# Nanobody mutants against bacterial acyl carrier protein

The target is a bacterial acyl carrier protein.

Target sequence: MTKTEFLEELKEAMHRDEDLNEDMLLDDIDEWDSLAFVSVMVLYKNLFTLKITAEDLKNCQKVSDLINLAKLD

Starting nanobody, numbered sequentially along the chain: EVQLVESGGGVVQPGGSLRLSCAASGFPRNRRLMYWYRQAAGIERELIASITTPRLTNYVDSVKGRFTISRDNSENTMYLQMNSLRAEDTGLYYCAALAGRKPLWELFWYWGQGTLVTVSS

Predicted starting complex, target first:
């Protein structure tokens, strides 16, 4: 799956209406919260067969960090 | 006020079908995750299906291929289409939601009252 496709799936998992780009700070994204963590862990497991923990997500600062955790082409 | 209201339960013969509905209201910004649980007599409530996005659904093995979770375009109603029903599917079916709860916005589980499904000859 491409970076663009992953960012669209990520946006939907976060219940966010606005687009994401890799340079954004996660702290600036209102939808990046505990509910999003639950959804995003499911996203990684279903898309990549990855068991990402809440600690892994807490250590991310930018959207690019989430891209780097993913198994993209 | 948060409300989850199930409907669509009833009595059906083995091999039959039912469609359950869950109307959800009162969630701030409509932010919630939605699930179906069921409870047979004398057994703990079990998760049977979840919907994370329109494309990301998960099922327990015992219902996979027979049950389908979905939601409408408004995201206010969740459905469970149950096909090829068996006697062991008999139980009380609950709509459940996970969402932040005031004032601390900690995650909290919300439950409907349940709708009874009876599969019997």
């Amino acid at each position: 799956m491409t970076k663009t496709e992953f960012l669209e799936e990520l946006k939907e998992a976060m219940h966010r209406d606005e687009d994401l780009n890799e340079d954004m700070l996660l702290d600036d994204i209102d939808e990046w919260d505990s509910l999003a963590f639950v959804s995003v862990m499911v996203l990684y497991k279903n898309l990549f067969t990855l068991k990402i923990t809440a600690e892994d997500l807490k250590n991310c600062q930018k959207v690019s960090d989430l891209i780097n955790l993913a198994k993209l082409d | 006020e948060v409300q989850l209201v199930e409907s669509g339960g009833g009595v059906v013969q083995p091999g039959g079908s039912l469609r359950l509905s869950c109307a959800a209201s009162g969630f701030p910004r409509n932010r919630r995750l939605m699930y179906w649980y069921r409870q047979a007599a004398g057994i703990e409530r079990e998760l049977i299906a979840s919907i994370t996005t329109p494309r990301l659904t998960n099922y327990v093995d015992s219902v996979k291929g027979r049950f389908t979770i979905s939601r409408d375009n408004s995201e206010n109603t969740m459905y469970l289409q149950m096909n090829s029903l068996r006697a062991e599917d008999t139980g009380l079916y609950y709509c459940a939601a996970l969402a932040g709860r005031k004032p601390l916005w900690e995650l909290f589980w919300y439950w409907g009252q349940g709708t009874l499904v009876t599969v019997s000859s």

All structures and effects on binding are computed rather than measured, and reflect how a structure prediction model judges the interface.

## CDR contacts with the target helices

The first mutant combines L33H in CDR1 with L56H in CDR2, and is predicted to bind far more weakly than the starting design. Originally, binder L33 rests against target L35 and V38, and binder L56 against target L43 and N46. The mutant cannot be placed reliably, so its contacts are unknown. Polar histidine may be a poor match for these largely hydrophobic surfaces.

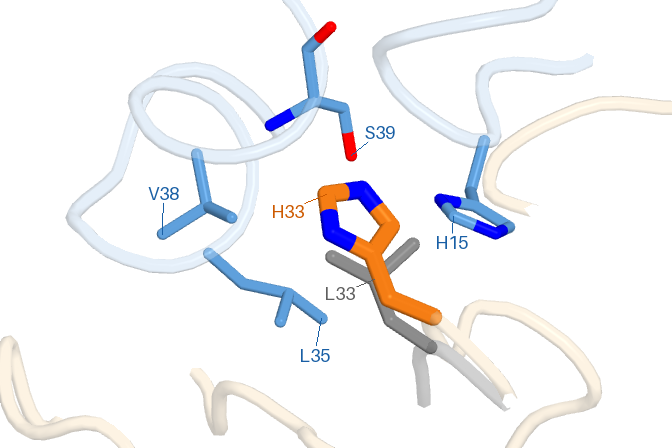
L33H overlaid on the earlier pose near target H15, L35, V38 and S39, with the old side chain gray, the new one orange and target residues blue. In every panel, a dashed line is a polar contact in that particular model; the text counts only contacts that most of the models share.

Pairing R55N in CDR2 with L107M in CDR3 has a strongly negative predicted effect. In the starting design, R55 forms salt bridges with target E9 and E12, while L107 lies against target S34 and L35. Asparagine cannot supply the positive charge, and methionine is more flexible than leucine, but the mutant's pose is too uncertain to show what happens at either site.

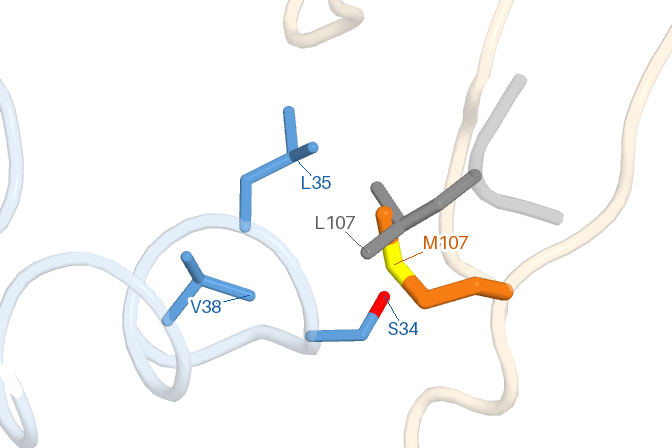
L107M beside target S34, L35 and V38.

With N58Y in CDR2 and L107F in CDR3, the modelled interaction gets much weaker. These mutations replace an asparagine that hydrogen-bonds to target N46 and the leucine beside target S34 and L35. The aromatic rings may be too bulky, although there is no dependable model of the complex to confirm this.

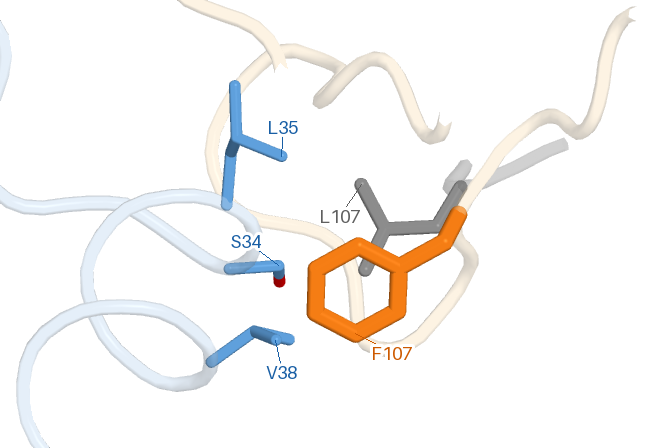
L107F superimposed on the earlier pose, with target S34, L35 and V38.

The mutant carrying R55E in CDR2 and L98V in CDR3 is expected to be a much weaker binder than the starting design. Its binding geometry is unresolved. Glutamate would plausibly repel target E9 and E12, the former partners of R55, and valine may be too short to reach target V38 as L98 does.

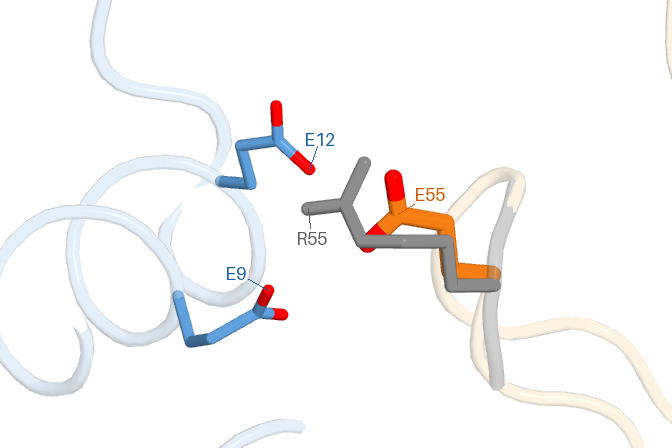
R55E overlaid on the earlier pose, near target E9 and E12.

Together, L33I in CDR1 and T53S in CDR2 are predicted to boost binding greatly. I33 keeps the leucine's contacts with target L35 and V38, while S53 stays against target E12 and gives up A13. Nearby, the backbone of binder T52 gains a hydrogen bond to target H15, and binder R55 settles against target E12. These small changes in shape may let CDR2 seat better, though neither is isolated. Both are carried forward in the best design so far.

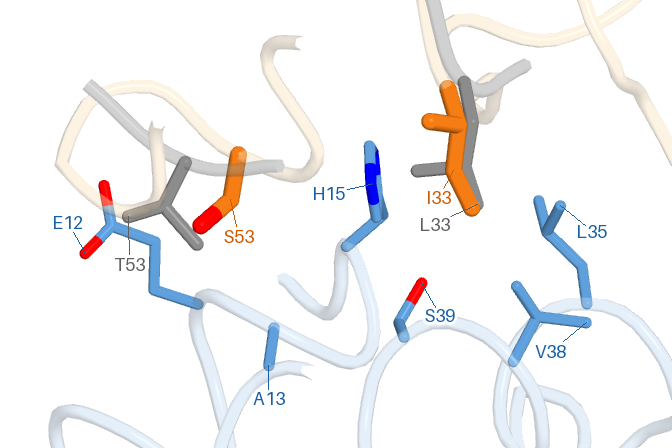
L33I and T53S among target E12, A13, H15, L35, V38 and S39.

Combining the reversion S53T with W105F in CDR3 is predicted to diminish binding sharply. F105 meets target D33 and hydrogen-bonds through its backbone to target S34, whereas W105 has no persistent contact at this stage. However, T53 only grazes target E12, A13 and H15, and packing is lost between binder T52 and target V42 and between binder R55 and target E12. The loosening of CDR2 may outweigh the new CDR3 contacts.

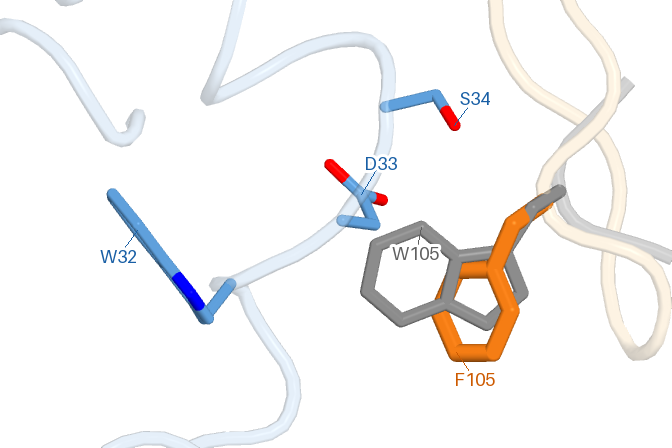
W105F next to target W32, D33 and S34.

For T57I in CDR2 with L98F in CDR3, the predicted effect is strongly negative. T57 brushes target N46, and I57 has no lasting contact. L98 now only skims target L35, and F98 is similarly marginal against L35 and V38. These small contact changes do not explain so large a loss.

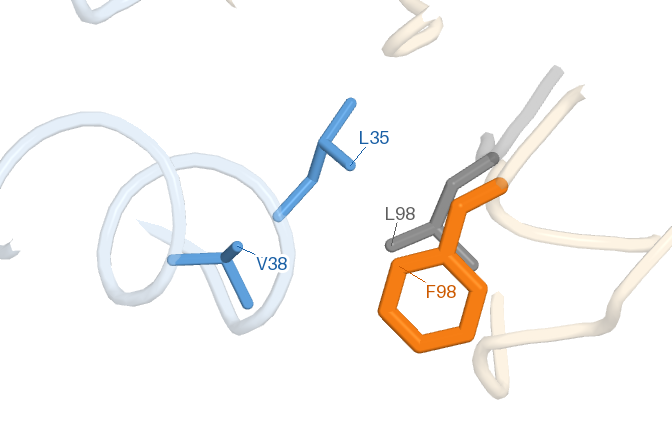
L98F near target L35 and V38.

A mutant with L56Y in CDR2 and L98I in CDR3 is predicted to bind much more weakly than the best design so far. Y56 covers target V42, L43 and N46 as the leucine does, and I98 engages target L35 and V38. In CDR1, R29 gains a salt bridge to target E31 and N30 a backbone hydrogen bond to target H15. Yet the hydrogen bonds from binder T52 to target H15 and binder N58 to target N46 disappear, as does R55 packing against target E12. The larger tyrosine may displace CDR2.

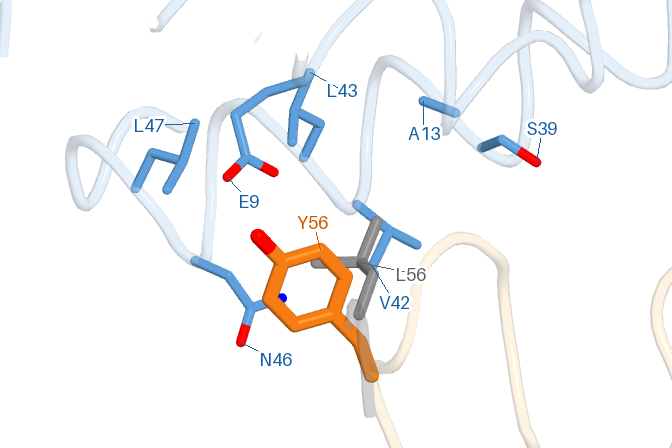
L56Y with target E9, A13, S39, V42, L43, N46 and L47.

## CDR3 and the region around target S34

The CDR3 mutations R101N and E106R have a positive predicted effect. Neither original residue holds a steady contact, whereas both replacements hydrogen-bond to target S34 through their backbones. Binder R29 also gains a salt bridge to target E31 and binder I33 reaches target S39, although R55 and L107 lose packing against target E12 and L35, respectively. The involvement of main-chain atoms suggests a better loop conformation. Both mutations are kept.

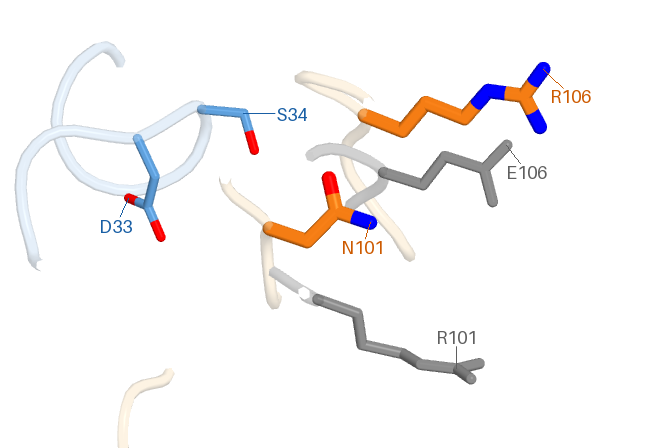
R101N and E106R beside target D33 and S34.

With P103E alone, also in CDR3, the modelled interaction gets stronger. Neither proline nor glutamate touches the target consistently, and binder R29 loses its contact with target E31, so the contacts do not account for the gain. Removing proline's backbone constraint might let the loop relax. This mutant becomes the best design so far.

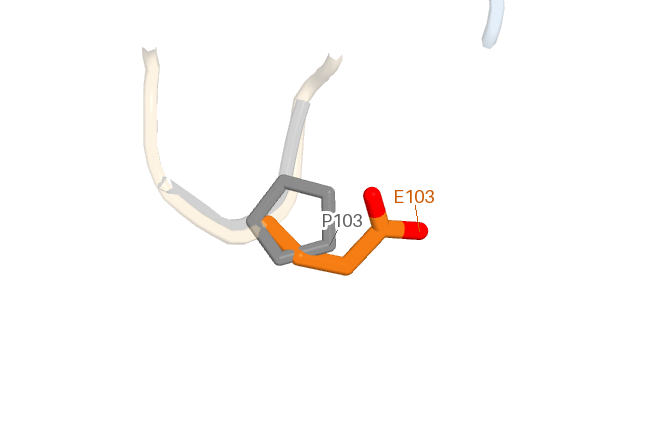
P103E, with no target residue near enough to be drawn.

N58D in CDR2 and K102A in CDR3 are together predicted to diminish binding greatly. In the best design so far, N58 hydrogen-bonds to target N46, while K102 bonds to the backbone of target I29 and W32 and lies against D30 and D33. Neither replacement keeps these contacts, and binder N101 loses its bonds to target S34. Lysine probably suits this acidic loop, but its contribution cannot be separated from that of N58.

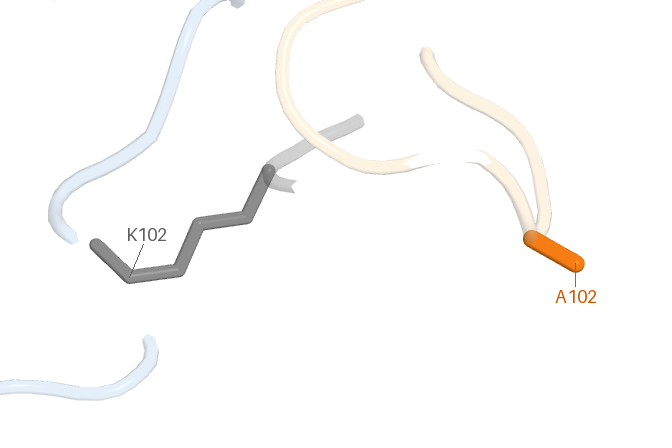
K102A with the old binder overlaid on the new pose, and no target residue close enough to show.

Introducing G100F and R106N into CDR3 gives what is expected to be a far weaker binder. G100 lightly touches target D33, S34 and L35, and F100 presses against D33. Meanwhile, binder positions 101 and 106 both lose their hydrogen bonds to target S34, and T52 leaves target V42. A ring in place of glycine may distort the loop, though N106 could also contribute.

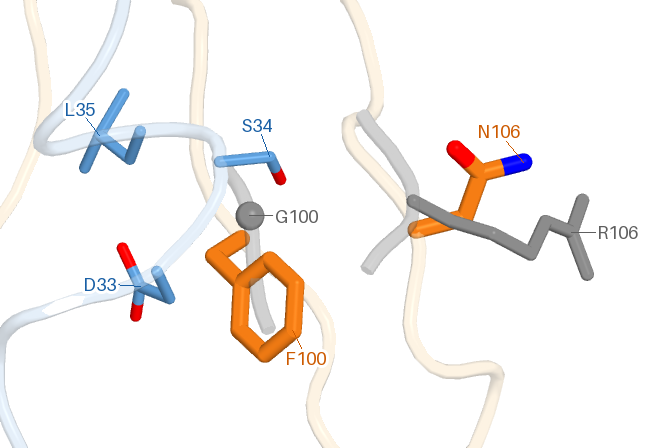
G100F and R106N near target D33, S34 and L35.

The CDR3 mutant with W105F and R106E is predicted to bind more weakly. In the best design so far, W105 spreads across target W32, D33, S34 and F37, whereas the smaller F105 reaches only S34. E106 retains the backbone hydrogen bond to target S34, so that bond does not require arginine, but binder N101 loses its own. Reduced aromatic coverage and added negative charge near an acidic loop are both plausible causes.

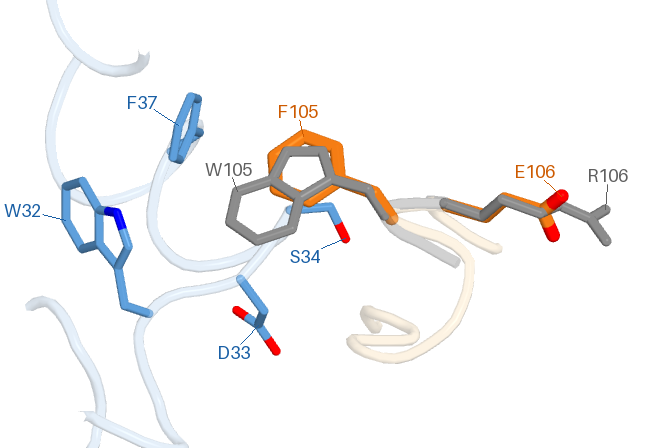
W105F and R106E with target W32, D33, S34 and F37.

## The target's acidic loop and neighbouring helices

When R31G in CDR1 is combined with L107Y in CDR3, the modelled interaction gets much weaker. Binder R31 forms a salt bridge with target D33, hydrogen-bonds to the backbone of target M14 and E31, and lies along H15, E31 and L35. Glycine keeps only a faint touch on H15 and L35. Y107 preserves the leucine's contacts with target S34 and V38 and adds a hydrogen bond, so losing arginine is the likelier cause, even though binder R29 now pairs with target D33.

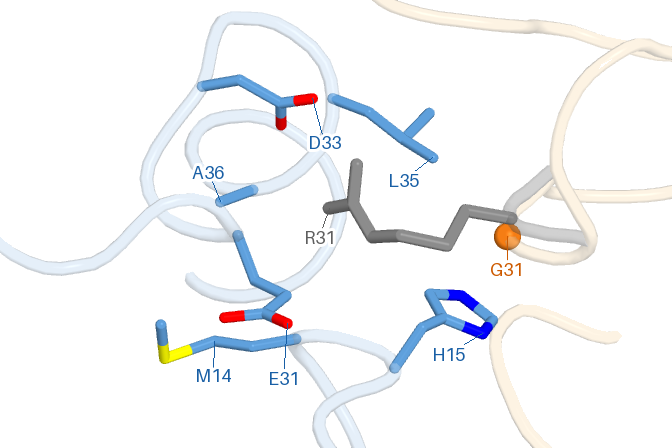
R31G among target M14, H15, E31, D33, L35 and A36.

The single CDR2 mutation T52V leaves predicted binding about the same. Valine resembles threonine in shape, keeps the packing against target S39 and V42 and the backbone hydrogen bond to target H15, and adds contact with A13. Binder T57 also gains a backbone hydrogen bond to target N46. The threonine hydroxyl therefore seems dispensable, but the mutation is not carried forward.

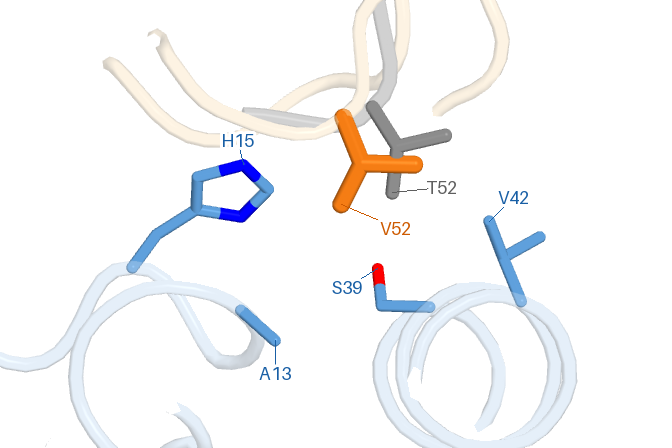
T52V beside target A13, H15, S39 and V42.

For R31E in CDR1 with L107V in CDR3, the predicted effect is strongly negative. Of the arginine's network, the glutamate retains only contact with target H15, and its charge probably opposes target E31 and D33. V107 touches target S34 and L35 but no longer V38. Binder I33 also loses target S39, and N101 its bonds to target S34.

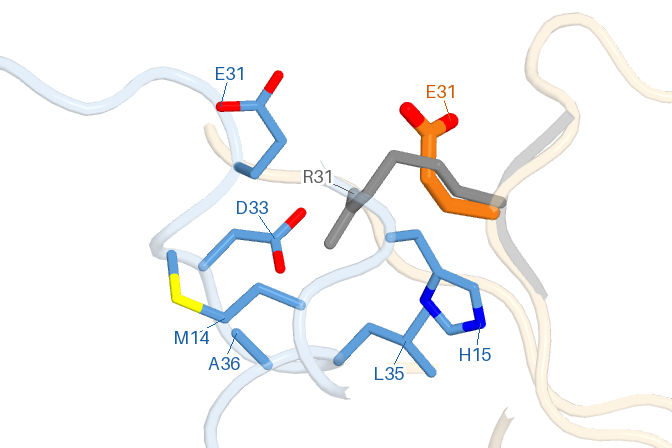
R31E with target M14, H15, E31, D33, L35 and A36.

On its own, L56H in CDR2 is predicted to diminish binding. Leucine sits against target V42, L43 and N46, while histidine contacts L43 and L47 and hydrogen-bonds to E9 and N46. Binder T52 loses target S39, although binder R29 gains a salt bridge to target E31. The new polar bonds apparently do not make up for leucine's hydrophobic fit.

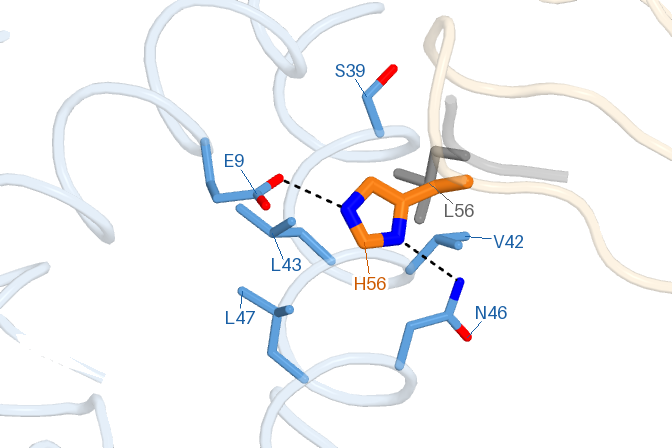
L56H near target E9, S39, V42, L43, N46 and L47.

A mutant bearing Y35D in CDR1 and K102R in CDR3 is expected to be a weaker binder. R102 keeps the lysine's contacts and adds a hydrogen bond to the backbone of target D27. Binder D35 lacks the tyrosine's glancing contact with target V38, and N101 loses its bond to the backbone of target S34. Aspartate may be unfavorable beside this hydrophobic patch, but neither mutation is tested alone.

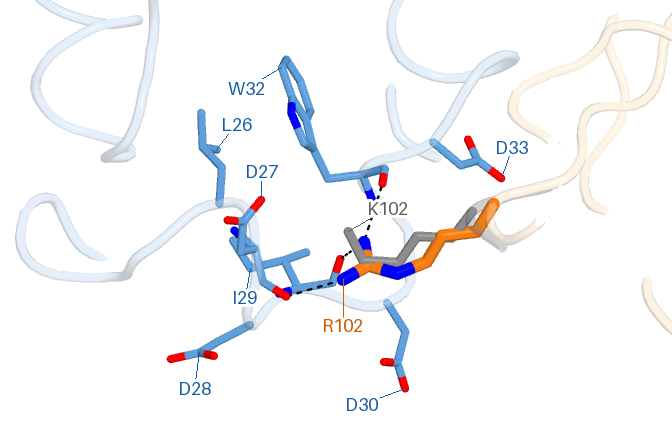
K102R alongside target L26, D27, D28, I29, D30, W32 and D33.

With R31Y in CDR1 and R55A in CDR2, the nanobody is predicted to bind far more weakly. The mutations remove the arginines that pair with target D33 and E12, respectively. No trustworthy pose emerges, but the loss of charge pairing at both sites is a reasonable explanation.

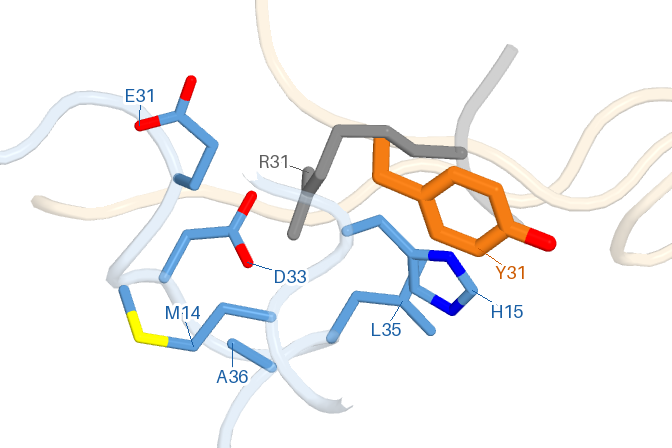
R31Y near target M14, H15, E31, D33, L35 and A36.

## The whole interface

The best design overall carries L33I, T53S, R101N, P103E and E106R. Its interface is modelled with confidence, and it is predicted to bind far more tightly than the starting design.

Final sequence: EVQLVESGGGVVQPGGSLRLSCAASGFPRNRRIMYWYRQAAGIERELIASITSPRLTNYVDSVKGRFTISRDNSENTMYLQMNSLRAEDTGLYYCAALAGNKELWRLFWYWGQGTLVTVSS

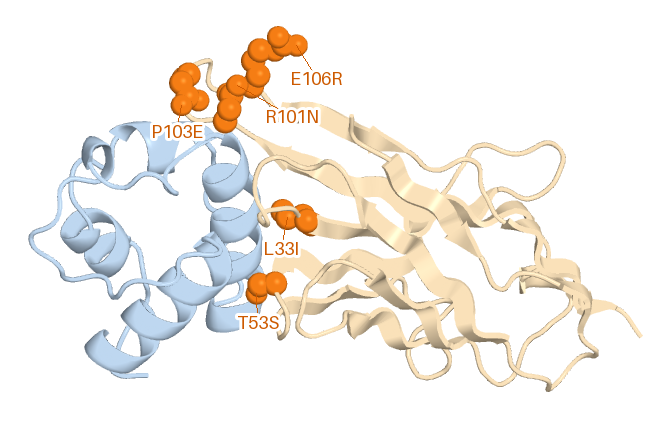
The final complex, with the target pale blue, the binder pale orange and side chains that differ from the start as orange spheres.

The predictions favor positive side chains facing the target's acidic patches: binder R31 at target D33, K102 at the loop around target D30, and R55 at target E12. On the helical surface from target L35 to L43, they favor aliphatic binder residues, namely I33, L56, L98 and L107, with threonine or valine at position 52. Binder W105 offers a broad ring to target W32 and F37, and N58 a neutral hydrogen-bonding group to target N46.

Loop shape also appears to matter. The favored binder has a small serine at 53, glycine at 100 and glutamate rather than proline at 103, with the backbones of N101 and R106 bonded to target S34. The predictions argue against removing or reversing the interface's positive charges, putting histidine at 56, or replacing its leucines with aromatic residues, although most of this evidence comes from paired mutations. Added contacts alone are a poor guide, since several mutants gain them and are still predicted to bind more weakly.